# Nanobody mutations against a bacterial four helix bundle protein

The target was a bacterial four helix bundle protein, possibly one domain of a larger chain. The site lay mostly on its helices, where hydrophobic side chains sat among lysines, and extended into neighbouring loops.

Target sequence: MGEEKENVVCDKSYAFALRIVKLYKFLTEEQKEFVLAKQLLRSGTSIGANVEEAIAASSKADFVHKLNIAAKEARETSYWLRLLKDSQYLPEKAFDSIHEDCMQVRKIISKILITMKANS

Starting nanobody: QLQLVESGGGLVQPGGSLRLSCEASGSLLNVVFLAWYRQAPGKQRELVAWIVGSGPPNYADSVKGRFTISRDNAKNTVYLQMNSLRPEDTAIYYCAAVEDTGGDYVDHWGKGTPVTVSS

Predicted starting complex, target first:
């Protein structure tokens, strides 16, 4: 396999989704928090799903639309992570780690969107 | 810093073909978005073809089936194969890339290469 680089935005968002699934298990199994955990799971895993749909889009408009949705899901995920930390369900060290991953995914999506739109 | 230099533009008759090259001064392996844009006189710059990471190529409707974007990572070069050229393809063509510089994402643009399609 020559140096086939994975699609970085897909790889980062999928790796983040896996971490969200692990966090969901921690919240439901150890913290017994089920309601906010479901919200986090939906938004956190939807980032990568929408990135995958964007990569497969048939038009520029659809590509941009799907990435905008992914960006919105990343912002929502950041909100849930902060809420879970501030409500004492998520330890601060774990929050710092996974929230940084969320911010990195947001950064790459935002920059691609800005570059695509700047001359459209 | 990463520099992009386009070449291969020129004058061609309608129906003809050109292959544009965009040579990068460094590795494309850290590039998360590669694209070709074009700007015709008096018009806004438009996105023509793009690749996100190592994903599949994407195209504007106006060039689908006629243009092909590709990359050669060993040569740090991006290509735009333009077939069945039309007068409305006349423009300056620009190569663009978004580079991952340790978690910061920086866009880079070439100076452009002119393409004229006329009889």
């Amino acid at each position: 396999m020559g140096e086939e680089k994975e699609n970085v935005v897909c790889d980062k968002s999928y790796a983040f989704a896996l971490r969200i699934v692990k966090l969901y298990k921690f919240l439901t199994e150890e913290q017994k928090e089920f309601v906010l955990a479901k919200q986090l799971l939906r938004s956190g895993t939807s980032i990568g799903a929408n990135v995958e749909e964007a990569i497969a889009a048939s038009s520029k408009a659809d590509f941009v639309h799907k990435l905008n949705i992914a960006a919105k899901e990343a912002r929502e995920t950041s909100y849930w992570l902060r809420l879970l930390k501030d409500s004492q369900y998520l330890p601060e060290k774990a929050f710092d780690s996974i929230h940084e991953d969320c911010m990195q995914v947001r950064k790459i999506i935002s920059k691609i969107l800005i570059t695509m739109k700047a001359n459209s | 810093q990463l520099q992009l230099v386009e070449s291969g533009g020129g004058l061609v008759q309608p129906g003809g073909s050109l292959r544009l090259s965009c040579e990068a001064s460094g590795s494309l392996l850290n590039v998360v978005f590669l694209a070709w844009y074009r700007q015709a006189p008096g018009k806004q710059r438009e996105l023509v073809a793009w690749i996100v990471g190592s994903g599949p190529p994407n195209y504007a409707d106006s060039v689908k089936g006629r243009f092909t974007i590709s990359r050669d990572n060993a040569k740090n070069t991006v290509y735009l194969q333009m077939n069945s050229l039309r007068p409305e393809d006349t423009a300056i063509y620009y190569c663009a890339a978004v580079e991952d510089t340790g978690g910061d994402y920086v866009d880079h643009w070439g100076k452009g290469t002119p393409v004229t399609v006329s009889s």

All structures and effects on binding came from computation, so they are plausible estimates and not measurements. Numbering is sequential along each chain and follows no antibody scheme.

Initially, the binder's F33, W50 and V52 covered target I55, F63, I112 and M116, while CDR3 lay against target K107, I108 and K111. Each variant was built on the best design so far and compared with it.

## F33->Y, P56->I, Y105->V and D107->W

This variant scored far below the starting design. Binder F33 had rested on target I112, T115 and M116, and Y105 and D107 had met target K111, the latter through a salt bridge. No reliable pose emerged, so the loss could not be traced to particular contacts.

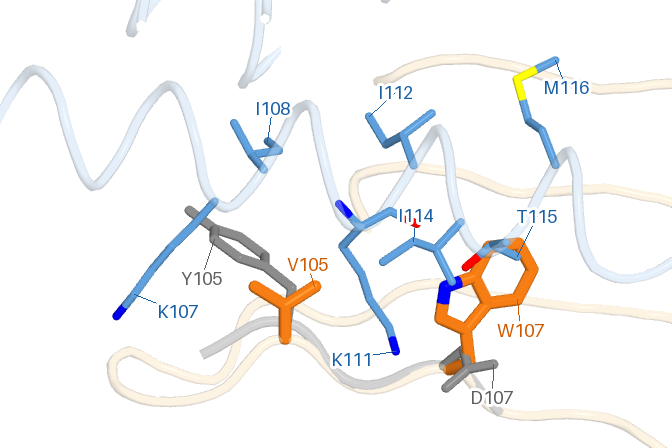
Y105->V and D107->W are laid onto the earlier pose near target K107, I108 and K111, with old side chains gray, new ones orange and target residues blue. Only one of the repeated predictions is pictured each time, with dashes for its possible hydrogen bonds; the text goes by what most predictions agree on, which may be fewer bonds.

## V52->D, G53->N and V106->E

These mutations were predicted to diminish binding greatly. V52 in CDR2 had packed against target I55 and F63, where burying a carboxylate would probably be costly. The variant could not be placed with confidence, leaving that explanation tentative.

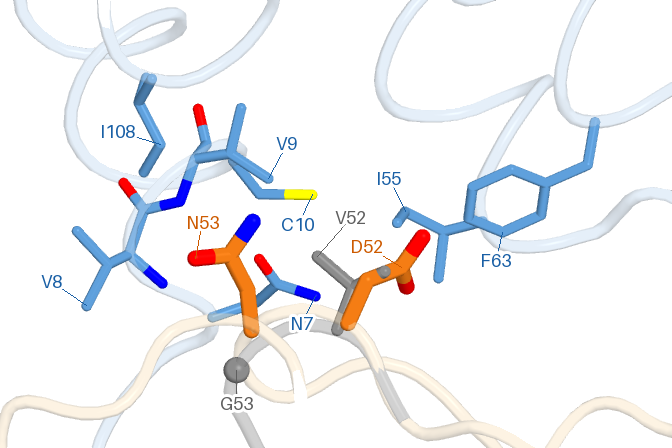
V52->D and G53->N are overlaid on the earlier pose beside target N7, I55 and F63.

## N58->K, V98->I and D107->S

Together these were predicted to boost binding greatly, and all three were carried forward. In CDR2, N58 had leaned on target F63, whereas the longer K58 hydrogen bonded to the backbone of target I55 and A57. In CDR3, I98 kept valine's contacts with target K111 and T115 and also reached I112. Binder S107 exchanged a salt bridge with target K111 for a hydrogen bond to T115. Any of these changes might have driven the gain.

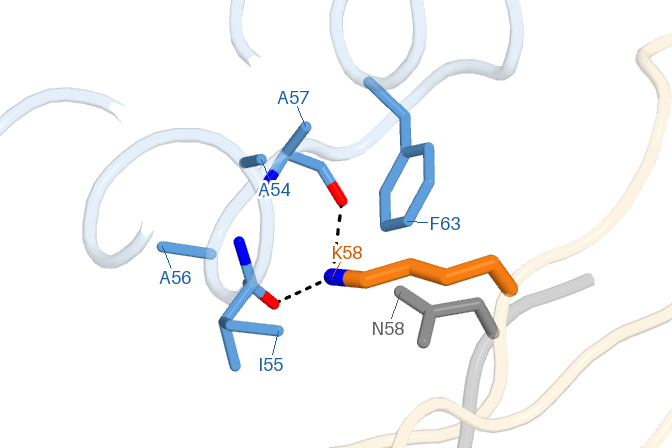
N58->K is shown with target I55, A57 and F63.

## W50->F, G103->S and Y105->I

The variant scored below the best design so far. Binder F50 and I105 touched the same target residues as their larger predecessors, though perhaps over less surface. S103 lost the backbone hydrogen bond that glycine had made to target K107. A new salt bridge between binder D100 and target K12 evidently did not compensate.

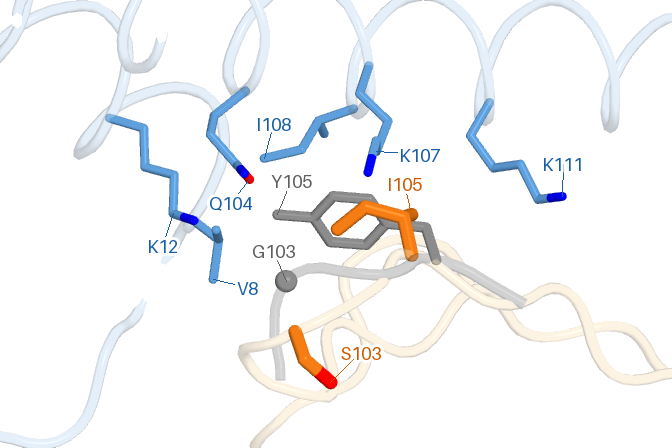
Y105->I and G103->S appear beside target K107, I108 and K111.

## F33->V, S54->L and K58->H

This combination was predicted to bind more weakly. Binder H58 preserved lysine's hydrogen bonds to the target backbone, and position 54 shifted from target K5 to E6. In CDR1, the small V33 retained target I112 but lost T115 and M116. Hydrogen bonds from binder Y37 and S107 to that stretch also disappeared, suggesting a looser hold on the helix.

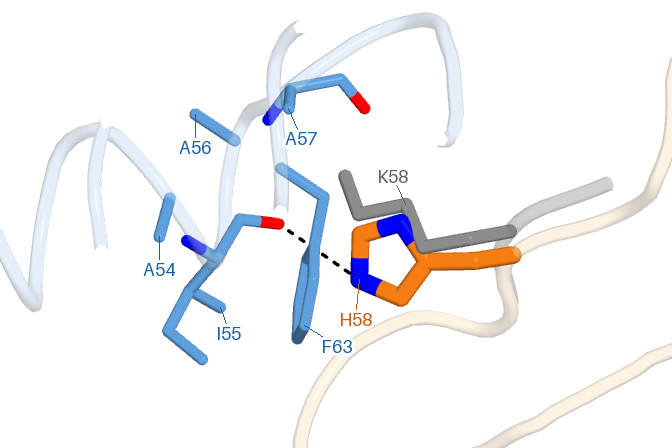
K58->H is shown against target I55, A57 and F63.

## W50->I, G53->T, G103->Y and Y105->S

With these mutations the nanobody scored far below the best design so far. Binder W50 had covered target K60, F63 and M116, and Y105 had covered target K107, I108 and K111. Removing both aromatic side chains plausibly cost much packing, but there was no dependable pose to confirm it.

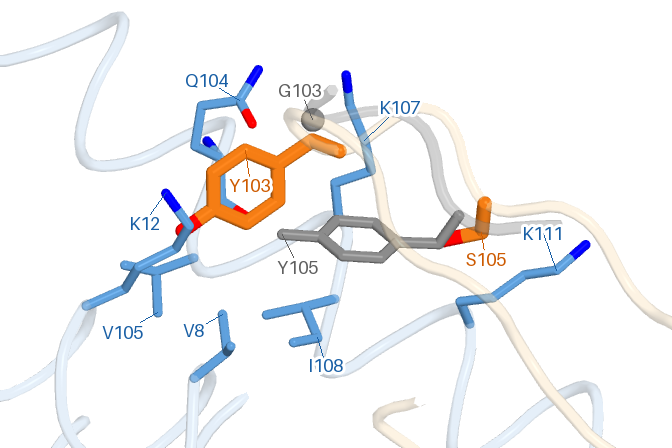
Y105->S and G103->Y are laid onto the earlier pose near target Q104, K107 and I108.

## F33->V, Y105->I and S107->Q

Predicted binding diminished sharply. The mutations shrank two aromatic residues lying along the target helix from K107 to M116 and replaced the serine bonded to target T115. The new contacts were too uncertain to interpret.

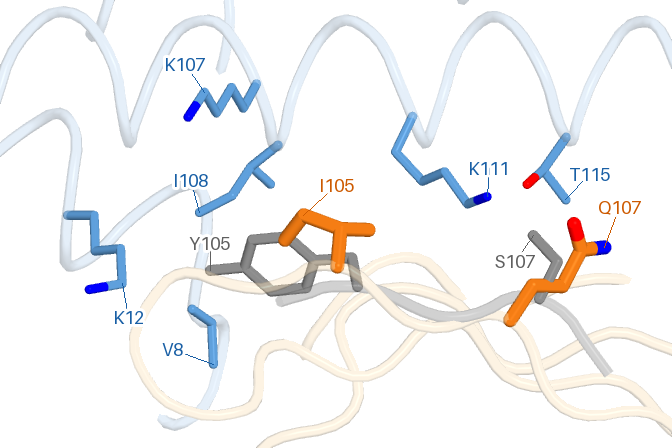
Y105->I and S107->Q are drawn with target I108, K111 and T115.

## L29->S, L34->A, G55->S and D104->E

This variant was predicted to bind more tightly and became the best design so far. G55 in CDR2 had only grazed target N7 and I55, whereas serine hydrogen bonded to the former and packed against the latter. Binder E104 kept the salt bridge with target K107, and CDR1 positions 29 and 34 made no lasting contact before or after. S55 offered the most visible explanation, although it was not tested alone.

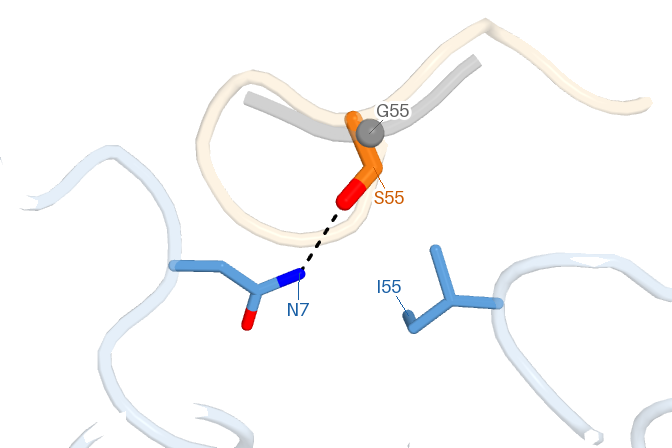
G55->S is shown beside target N7 and I55.

## S54->P, S55->R, K58->N and S107->D

These mutations were predicted to diminish binding. Binder R55 and D107 formed salt bridges with target E52 and K111, respectively, but the hydrogen bonds from the four replaced residues to target E6, N7, I55, A57 and T115 were gone. The charge pairs may have been a poor exchange for them.

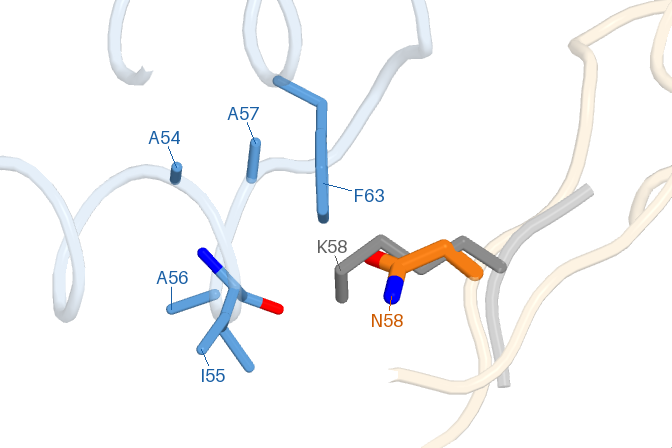
K58->N appears with target I55, A57 and F63.

## V52->I, G53->K, S54->F and G103->L

The resulting nanobody was predicted to bind far more weakly. Binder I52 kept target F63 and reached I112, but lost I55 and the backbone hydrogen bond to N7. Binder F54 rested on target K5 instead of bonding to E6, while the new K53 and L103 made little or no contact. Three adjacent, larger side chains may have crowded CDR2 out of position.

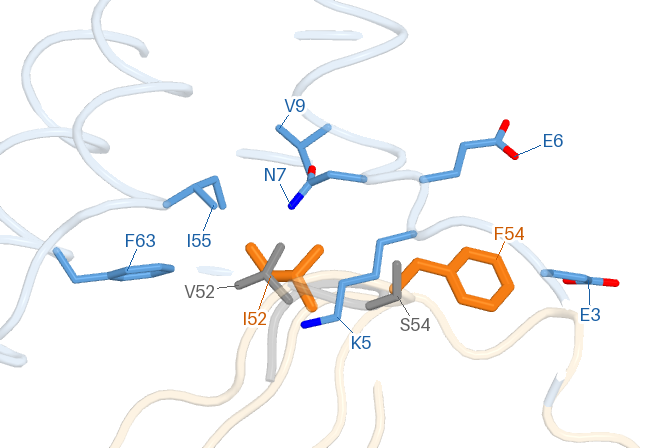
V52->I and S54->F are shown near target K5, N7, I55 and F63.

## S55->T, I98->L, G103->K and S107->R

This set scored far below the best design so far. Binder S55 had bonded to target N7, and I98 and S107 had both met target T115. The added positive charges might have been repelled by target K107 and K111, but no trustworthy pose showed where they went.

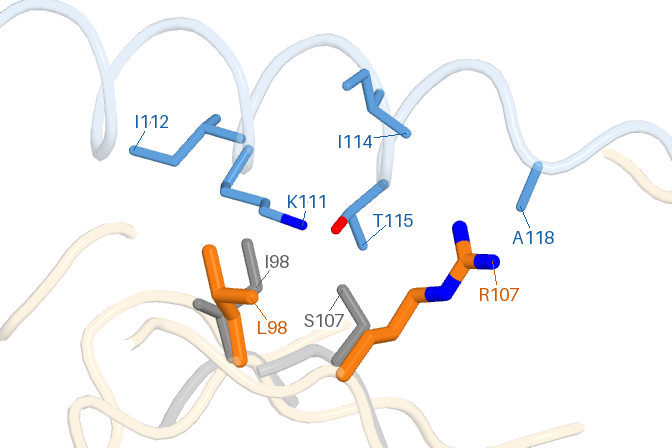
I98->L and S107->R are drawn beside target K111, I112 and T115.

## S55->R, E104->D, V106->L and S107->D

The variant was predicted to bind more weakly. Contacts at binder positions 104 and 106 were unchanged. R55 and D107 again traded hydrogen bonds with target N7 and T115 for salt bridges with target E52 and K111, suggesting that serine was the better fit at one or both positions.

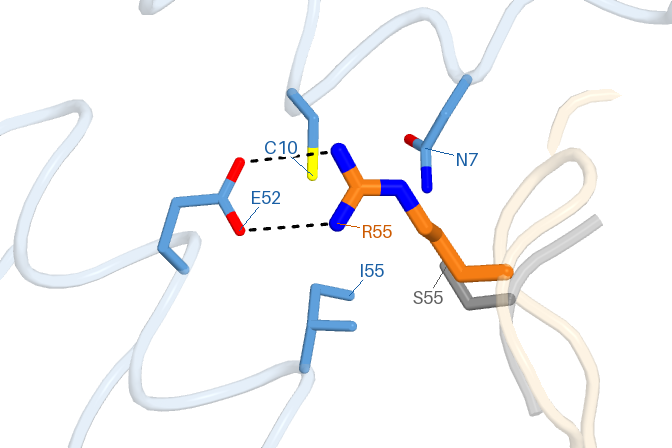
S55->R is shown among target N7, C10, E52 and I55.

## F33->V, I98->Q and G103->Y

These changes were predicted to diminish binding severely. Binder F33 and I98 had shared the surface around target I112 and T115. Shrinking one and making the other polar probably undermined that packing, although the variant's placement remained unresolved.

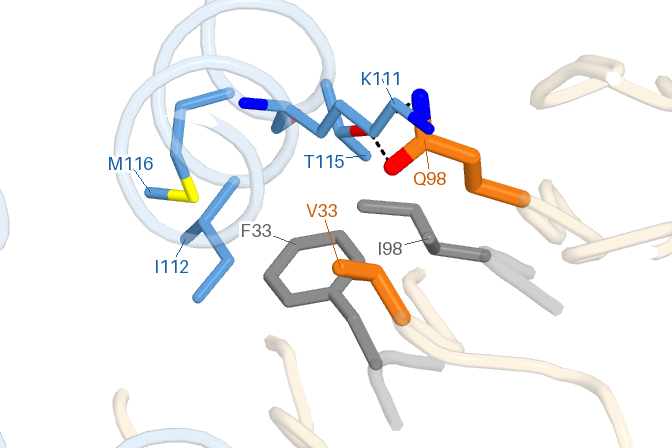
I98->Q and F33->V appear with target I112, T115 and M116.

## G53->S, S54->G and G103->R

This variant scored about level with the best design so far and was not kept. Hydrogen bonds from binder S54 to target E6 and from binder V52 to target N7 vanished, while S53 only brushed the target and R103 made no stable contact. Those bonds therefore seemed to contribute little.

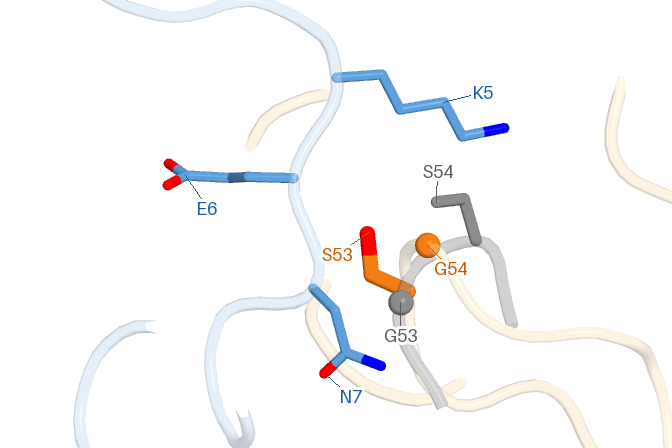
S54->G and G53->S are shown beside target K5, E6 and N7.

## S29->L, I98->V and T101->R

The combination scored below the best design so far. Binder L29 gained contact with target E4, and position 101 stayed clear of the interface. V98, one carbon smaller than isoleucine, no longer reached target I112, which may explain the decline.

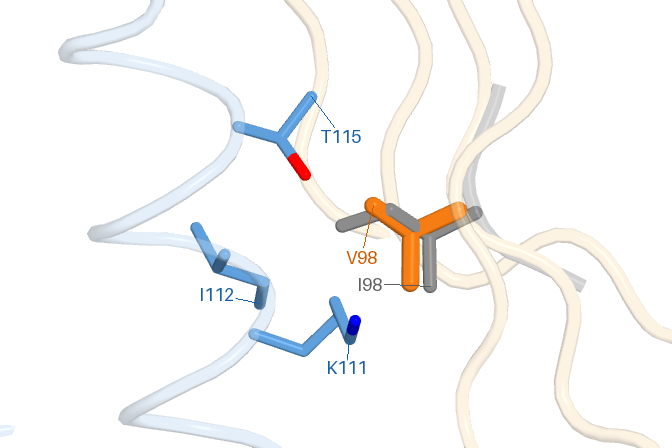
I98->V is drawn with target K111, I112 and T115.

## F33->L, S54->R and S107->E

With these mutations, the nanobody was expected to bind more weakly. Binder R54 added a salt bridge with target E4, and E107 added one with target K111 while still bonding to T115. However, L33 only skimmed target I112, T115 and M116, so losing the ring's packing may have outweighed the new charge pairs.

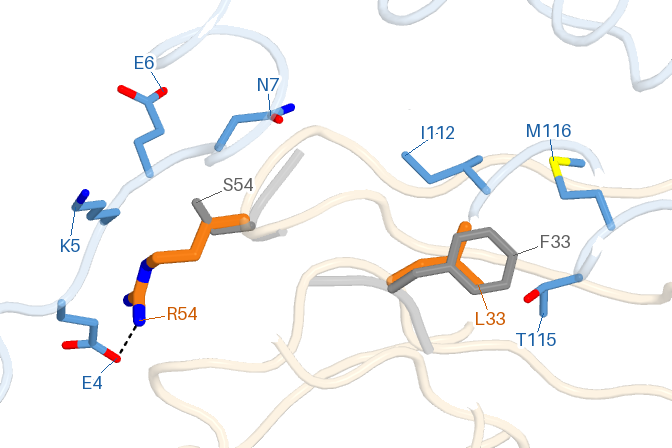
S54->R and F33->L are shown with target E4, E6, I112 and M116.

## The resulting design

The best design overall carried L29->S, L34->A, G55->S, N58->K, V98->I, D104->E and D107->S. It scored far above the start, and its interface was predicted with moderate confidence.

Final sequence: QLQLVESGGGLVQPGGSLRLSCEASGSLSNVVFAAWYRQAPGKQRELVAWIVGSSPPKYADSVKGRFTISRDNAKNTVYLQMNSLRPEDTAIYYCAAIEDTGGEYVSHWGKGTPVTVSS

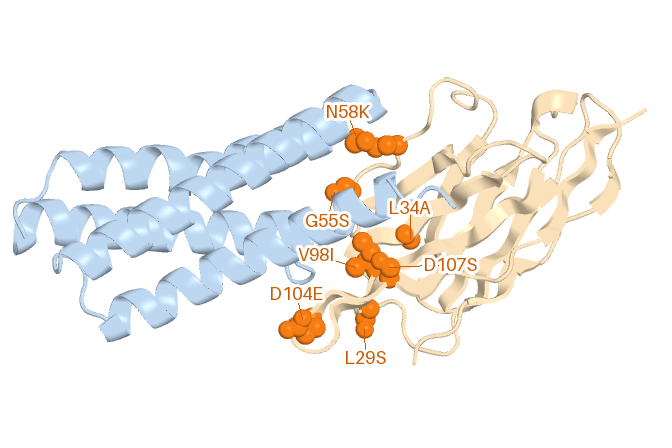
The whole complex is shown with the target pale blue, the binder pale orange and side chains that differ from the start as orange spheres.

## What the predictions favored

Because mutations always came in groups, preferences at single positions are inferences. The predictions favored large hydrophobic side chains across the helices: binder F33 and I98 over target I112 and T115, W50 and V52 around target F63, and Y105 along target I108 and its neighbouring lysines. Around that core, they favored a lysine at binder position 58 reaching the target backbone, serines at 55 and 107 bonding to target N7 and T115, and an acidic residue at 104 facing target K107.

The changes to avoid were smaller side chains at binder positions 33, 50, 98 and 105, a charge at 52, and added bulk throughout 52 to 54. Variants that gained salt bridges while giving up core packing or the serine hydrogen bonds at 55 and 107 were consistently predicted to bind more weakly.